Mutations in a nanobody against a GNAT family acetyltransferase

The target is an acetyltransferase (GNAT) family protein from Dokdonia pacifica.

Target sequence: MSEIVSIKENTSSYDMIYQHLKNVEGLYVPPLSTYVNLEDYSHKLSNKADTIEILFDNNLVGLAAYYNNDQYLYLSNISIEKEYLKRGYGTILINRLIEKSLLYKKKILLEVNKGNTKAIKFYKKHGFMVHKTIDDSYEMCLQ

Starting nanobody, numbered sequentially along the chain: EVQLVESGGGLVQAGGSLRLSCVASGITISGHLLAWYRQPPGNERDWVATIFRGMTKYADSVKGRFTVSRDNAKNTLYLQMNSLEPEDTATYYCWDNEAIIWGQGTLVTVSS

The two are predicted to dock like this:
Amino acid sequence: MSEIVSIKENTSSYDMIYQHLKNVEGLYVPPLSTYVNLEDYSHKLSNKADTIEILFDNNLVGLAAYYNNDQYLYLSNISIEKEYLKRGYGTILINRLIEKSLLYKKKILLEVNKGNTKAIKFYKKHGFMVHKTIDDSYEMCLQ
Amino acid sequence: EVQLVESGGGLVQAGGSLRLSCVASGITISGHLLAWYRQPPGNERDWVATIFRGMTKYADSVKGRFTVSRDNAKNTLYLQMNSLEPEDTATYYCWDNEAIIWGQGTLVTVSS
Repeated sequence: MSEIVSIKENTSSYDMIYQHLKNVEGLYVPPLSTYVNLEDYSHKLSNKADTIEILFDNNLVGLAAYYNNDQYLYLSNISIEKEYLKRGYGTILINRLIEKSLLYKKKILLEVNKGNTKAIKFYKKHGFMVHKTIDDSYEMCLQ
Repeated sequence: EVQLVESGGGLVQAGGSLRLSCVASGITISGHLLAWYRQPPGNERDWVATIFRGMTKYADSVKGRFTVSRDNAKNTLYLQMNSLEPEDTATYYCWDNEAIIWGQGTLVTVSS
């Protein structure tokens, strides 16, 4: 039986985003909760960000959250629940963000911890390049 | 059955050109975001180019040398590759972001 997913935008509640981030925070380097308050971050994303969402049986299993700023799109979060990794969902999310970049005619910026080599490799595979180094992090850009 | 089938790969000398095709069957690609990726030997699959409607975006390493295009009447995505370099050696895959499907790949080998 093939799994049925849906791809939605801006439909996830605070509770869905919070639960998703709680489920994935250990996959971050360092873990997400060591440098953000998950409740505050989930409120900010649900209230202020645009989201691209992968839903399986109405559960949020993949999330890209971004801000459509005047000069660029800022990717705040991209995450896939562990059980759903290696199914192409990251590729779907990043390409939906590229779609927004084309529609709005804006480059994409993000910040990633230097130690998060898995995420950096993922971004480089999708055309992001290091733009700037800031202490513990890289600022990466897709033109 | 939904399929993407790439063709046009082969052996080419550095400085040469190839045109890759990706033919879709079982779906209509009009309006879809389509992309080319490539997998160099022993490496991960890297993004090359995206086309959405008439808009295109390219990886920095291929800008000015590669052109992505589509022919909706033939249900086909193309990649024109000029000024090929040995670093372009890879298996090239097409991706349809709406159908959530990869092609099977076509091998491009660029000799120095």

Every structure and binding effect described here is a computed prediction rather than a measurement.

Step 1. The binder's Thr50, in CDR2, is mutated to Trp. The threonine rests against the target's helical Ile98. For the interaction with the target, the mutation is predicted to be unfavorable. Trp50 reaches both Ile98 and Leu102, but the binder's Leu33, Trp47 and Lys57 each give up a contact, which suggests that the large ring crowds its neighbors. The starting design remains the reference.

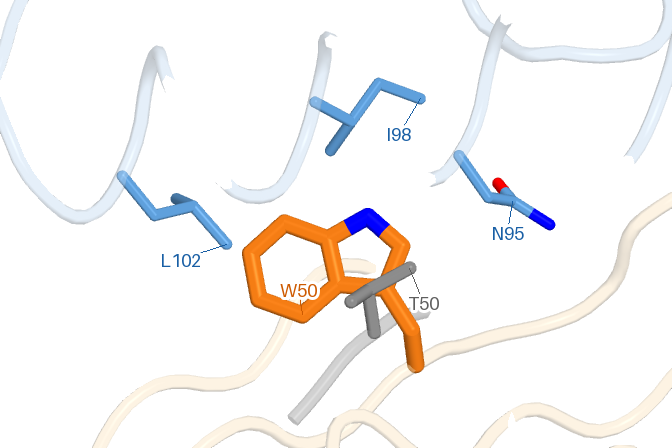
Thr50 to Trp, with the old side chain gray, the new one orange, and target residues Asn95, Ile98 and Leu102 blue. Here and below, any dashes link polar atoms that lie close in one sampled model; only those that persist from model to model count as bonds in the text.

Step 2. Phe52 to His changes a binder CDR2 residue that lies against the target's Glu99 and Leu103. For this variant, we would expect weaker binding than the reference's. His52 forms a hydrogen bond to Glu99 but no longer reaches Leu103. The polar bond probably does not repay the loss of nonpolar contact, and Phe52 stays.

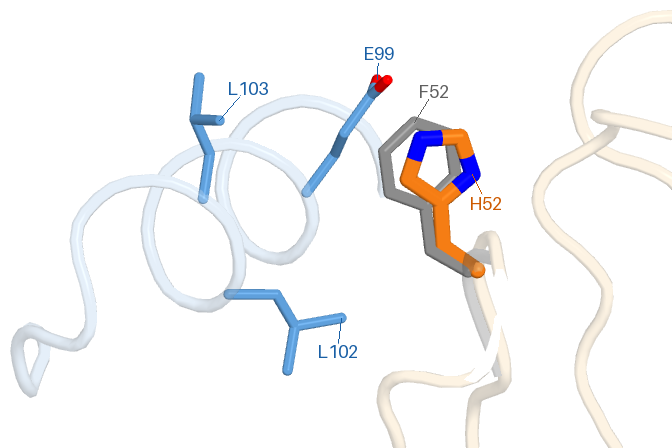
Phe52 to His, with target residues Glu99, Leu102 and Leu103.

Step 3. The binder's Lys57, in CDR2, is mutated to Leu. The lysine touches the target's Ile98, Leu102, Leu142 and Gln143, and hydrogen-bonds to Ser101 and the Gln143 backbone. As a result of the mutation, predicted affinity is gained. Leu57 lies against Leu142 and Gln143, without the hydrogen bonds. Shedding water from a charged group is costly, so leucine may suit these largely nonpolar surroundings better. This variant becomes the reference.

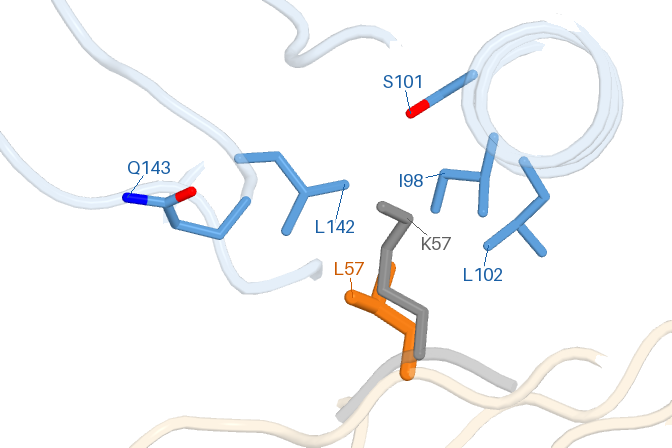
Lys57 to Leu, with target residues Ile98, Ser101, Leu102, Leu142 and Gln143.

Step 4. Arg53 to Asp reverses the charge of a binder CDR2 residue that only grazes the target's Leu103. The predicted effect on binding is favorable. Asp53 is just as peripheral, while the binder's Trp47 and Asp60 lose touch with the target's Leu142 and Met129, respectively. These contacts do not explain the gain. Asp53 joins Leu57 in the reference.

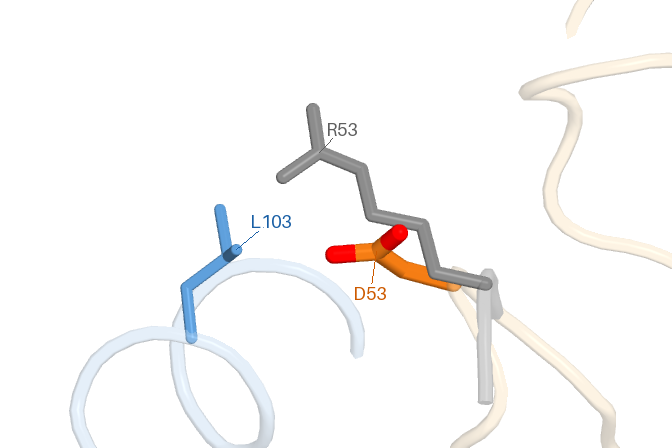
Arg53 to Asp, with target residue Leu103.

Step 5. The binder's Leu57, which in the current model leans on the target's Leu102, is mutated to Phe. We would expect this variant to bind far more weakly than the reference. The modelled complex is too uncertain for new contacts to be assigned. One possibility is that the site accepts leucine but cannot accommodate a broad, rigid ring. Leu57 is retained.

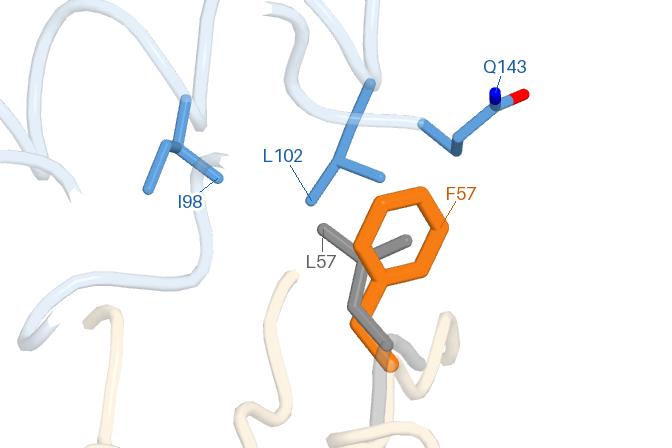
Leu57 to Phe, with target residues Ile98, Leu102 and Gln143.

Step 6. Phe52 to Lys replaces the binder ring that now spans the target's Glu99, Leu102 and Leu103. With this mutation, much predicted affinity is lost. Lys52 forms a salt bridge with Glu99 but touches neither leucine. As with histidine, a polar interaction with the glutamate seems a poor exchange for covering the nonpolar face of the helix. The reference is unchanged.

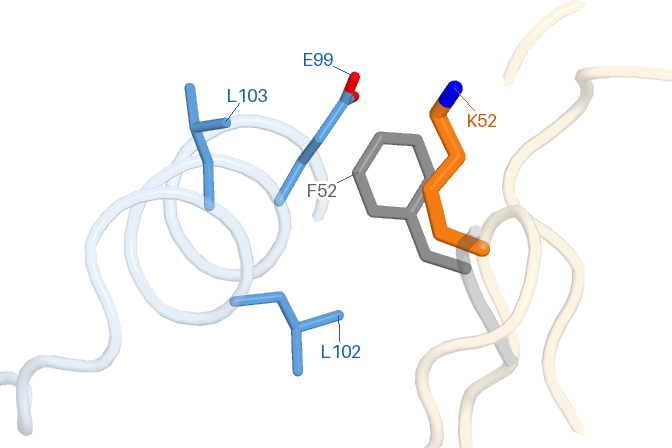
Phe52 to Lys, with target residues Glu99, Leu102 and Leu103.

Step 7. The binder's Asn97, in CDR3, is mutated to His. The asparagine sits against the target's Ile92 and Asn95 and hydrogen-bonds to the Ile92 backbone. The prediction for binding is strongly unfavorable. No reliable arrangement of the complex emerges, so the cause is uncertain. A backbone hydrogen bond demands close geometry, which the bulkier imidazole may be unable to reproduce. Asn97 stays.

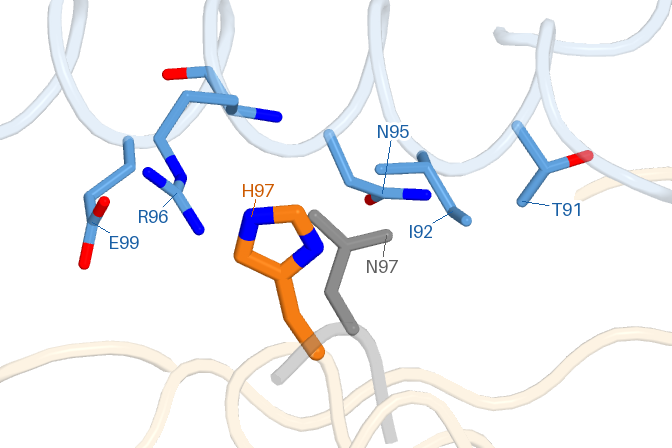
Asn97 to His, with target residues Thr91, Ile92, Asn95, Arg96 and Glu99.

Step 8. Phe52 to Thr puts a small, branched residue where the binder's ring meets the target's Glu99, Leu102 and Leu103. Binding is expected to be far weaker than the reference's. Thr52 touches only Glu99, and a new hydrogen bond from the binder's Asn97 to the target's Asn95 does not compensate. Histidine, lysine and threonine all miss the leucines, which points to the value of a large nonpolar side chain. Phe52 is kept.

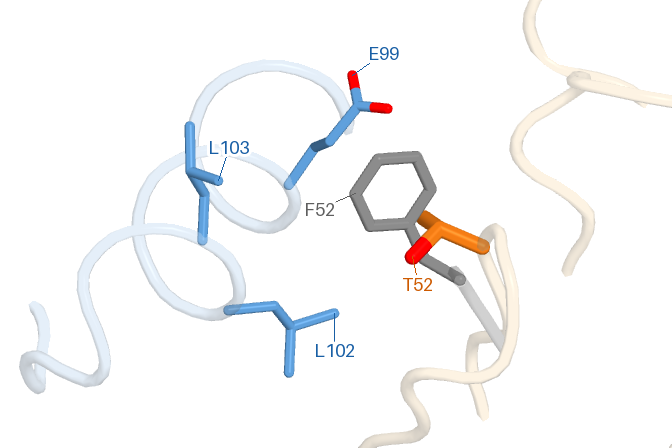
Phe52 to Thr, with target residues Glu99, Leu102 and Leu103.

Step 9. The binder's Thr50, which by now has no persistent contact with the target, is mutated to Ala. The result is a gain in predicted affinity. Ala50 only brushes the target's Ile98, but the binder's Leu33 and Trp47 now both reach that residue, and Trp47 regains Leu142, although Phe52 loses Leu103. The smaller side chain probably lets its neighbors close around Ile98. The reference now carries Ala50, Asp53 and Leu57.

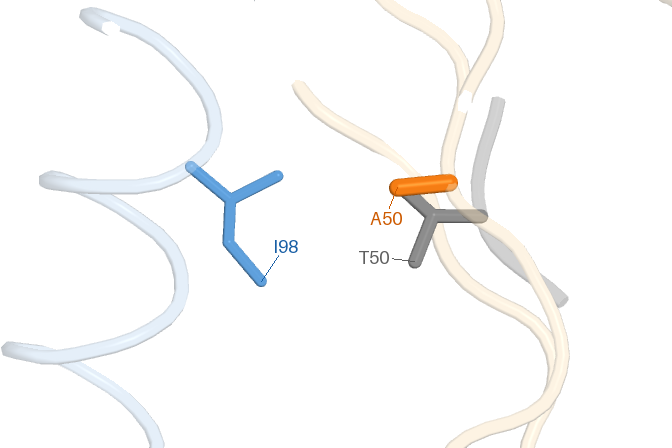
Thr50 to Ala, with target residue Ile98.

Step 10. Leu33 to Lys alters a binder CDR1 residue nestled against the target's Asn95, Ile98 and Glu99. The mutation is predicted to be highly unfavorable for binding. The variant has no dependable docked position from which to read contacts. Although Glu99 offers an opposite charge, placing a charged group beside Ile98 plausibly costs more than it returns. Leu33 remains.

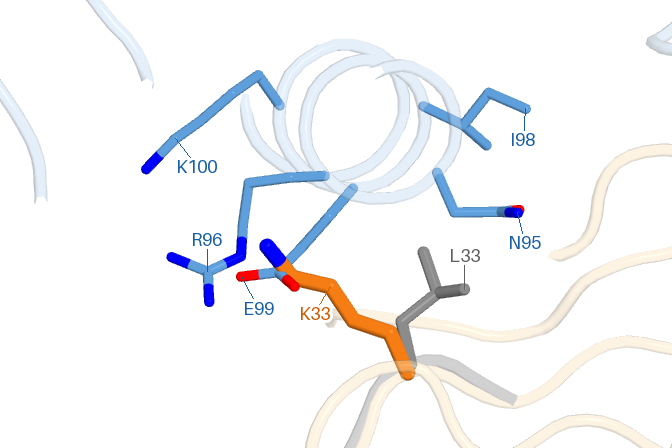
Leu33 to Lys, laid onto the reference's pose, with target residues Asn95, Arg96, Ile98, Glu99 and Lys100.

Step 11. Leu57 to Phe is tried again, now with Ala50 present and the binder's leucine lying against the target's Leu142 and Gln143. We would expect much weaker binding than the reference's. Once more the variant cannot be placed on the target with confidence. The room freed at position 50 apparently does not help the ring fit, and Leu57 stays.

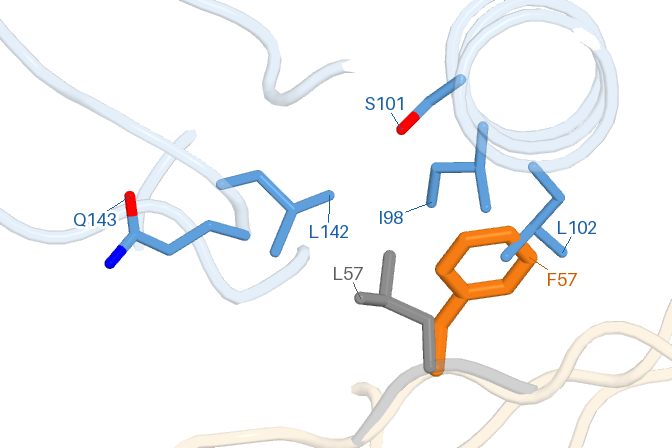
Leu57 to Phe, laid onto the reference's pose, with target residues Ile98, Ser101, Leu102, Leu142 and Gln143.

Step 12. Asn97 to His is also repeated with Ala50 present. The binder's asparagine still contacts the target's Ile92 and Asn95 and bonds to the Ile92 backbone. Predicted affinity falls steeply as a result of the mutation. The complex is again poorly defined, consistent with a local need for the compact amide in both backgrounds. The reference stands.

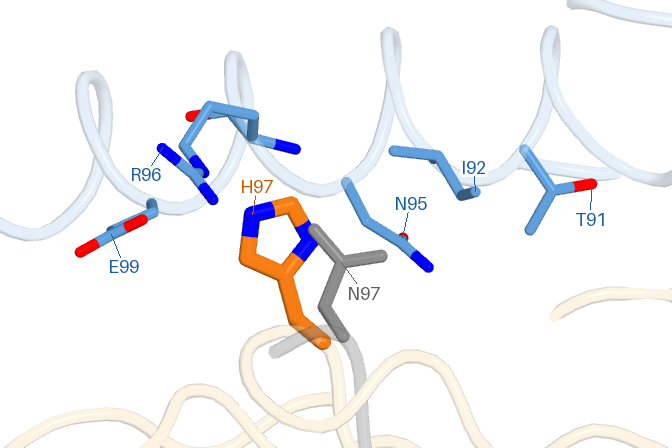
Asn97 to His, with target residues Thr91, Ile92, Asn95, Arg96 and Glu99.

Step 13. The binder's Leu33, in contact with the target's Asn95, Ile98 and Glu99, is mutated to Met. Essentially no effect on binding is predicted. Met33 keeps those partners and adds Leu102, while the binder's Phe52 gains Leu102 and Leu103. In CDR3, however, Trp95 loses the target's Thr91, and Asn97 loses Ile92, including the hydrogen bond. Gains at one end of the helix seem to offset losses at the other, and Leu33 is kept.

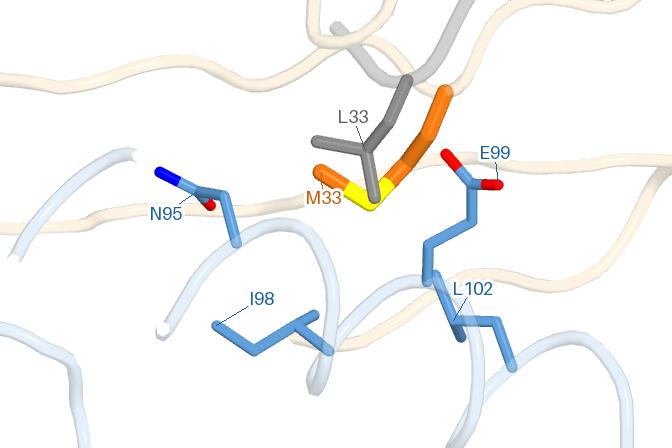
Leu33 to Met, with target residues Asn95, Ile98, Glu99 and Leu102.

Step 14. Leu33 to Ile changes the shape, but not the size, of the binder side chain that meets the target's Asn95, Ile98 and Glu99. For this variant, expected binding is far weaker than the reference's. Ile33 retains Ile98 and Glu99 but loses Asn95. Isoleucine branches next to the backbone, unlike leucine and methionine, and may therefore fit poorly despite being nonpolar. The mutation is not carried forward.

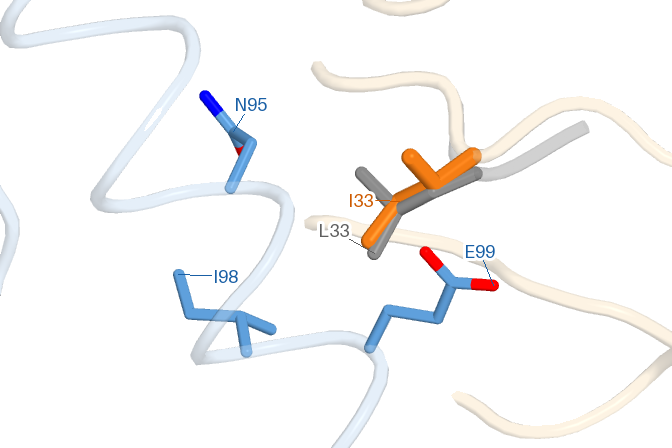
Leu33 to Ile, with target residues Asn95, Ile98 and Glu99.

Step 15. The binder's Ala50, in only glancing contact with the target's Ile98, is mutated to Leu. A large amount of predicted affinity is lost. Leu50 itself presses on Ile98, but the binder's Leu33 and Trp47 no longer do, and Trp47 also loses Leu142. As with tryptophan, added bulk here appears to displace more useful contacts than it makes. Ala50 stays.

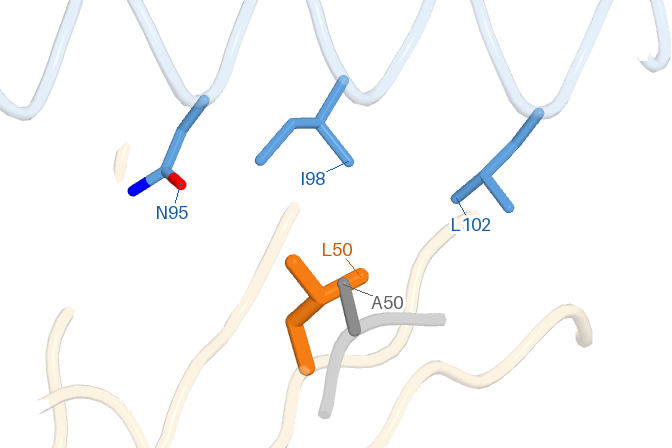
Ala50 to Leu, with target residues Asn95, Ile98 and Leu102.

Step 16. Met55 to Val shortens a binder CDR2 residue that rests on the target's Leu102. The predicted effect on binding is unfavorable. Val55 still touches Leu102, as the binder's Phe52 and Leu57 now do, while Asn97 sits less closely against the target's Ile92. The contacts offer no clear explanation, though flexible methionine may adapt better to this surface. Met55 is retained.

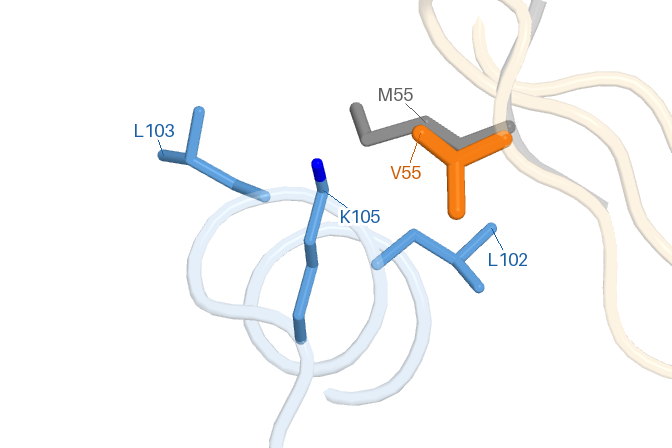
Met55 to Val, with target residues Leu102, Leu103 and Lys105.

The best design overall is the reference from step 9, which combines Thr50 to Ala, Arg53 to Asp and Lys57 to Leu. It is predicted to bind far better than the starting nanobody, with a confidently modelled interface.

Final sequence: EVQLVESGGGLVQAGGSLRLSCVASGITISGHLLAWYRQPPGNERDWVAAIFDGMTLYADSVKGRFTVSRDNAKNTLYLQMNSLEPEDTATYYCWDNEAIIWGQGTLVTVSS

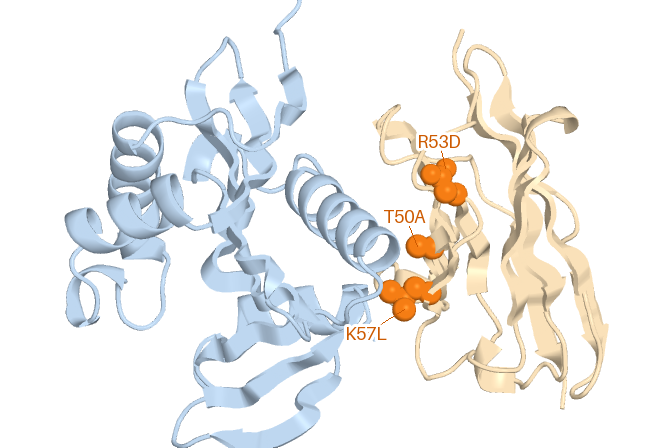
The whole final complex, with the target pale blue, the binder pale orange, and the side chains that differ from the start as orange spheres.

Against this target, the predictions favor close nonpolar contact along the helix from Thr91 to Leu103 and with nearby Leu142. In the binder, that means leucine or methionine at 33, phenylalanine at 52, methionine at 55 and leucine at 57. Position 50 does best as alanine, apparently leaving Leu33 and Trp47 room to meet the target's Ile98. Asparagine at 97 supplies a hydrogen bond to the target's Ile92 backbone, and aspartate is preferred to arginine at 53, for unclear reasons.

Other binder residues support the modelled interface but are untested by mutation. Trp95 and Ile100 cover the target's Ile92, and Glu98 pairs with its Arg96. In the framework, Tyr37 hydrogen-bonds to the target's Asn95 and His126, while Glu44 and the Trp47 backbone engage its Lys125.

The predictions disfavor bulk at binder position 50, phenylalanine at 57, histidine at 97, lysine or isoleucine at 33, and valine at 55. They also disfavor trading the nonpolar ring at 52 for a polar side chain, even one that gains a hydrogen bond or salt bridge to the target's Glu99.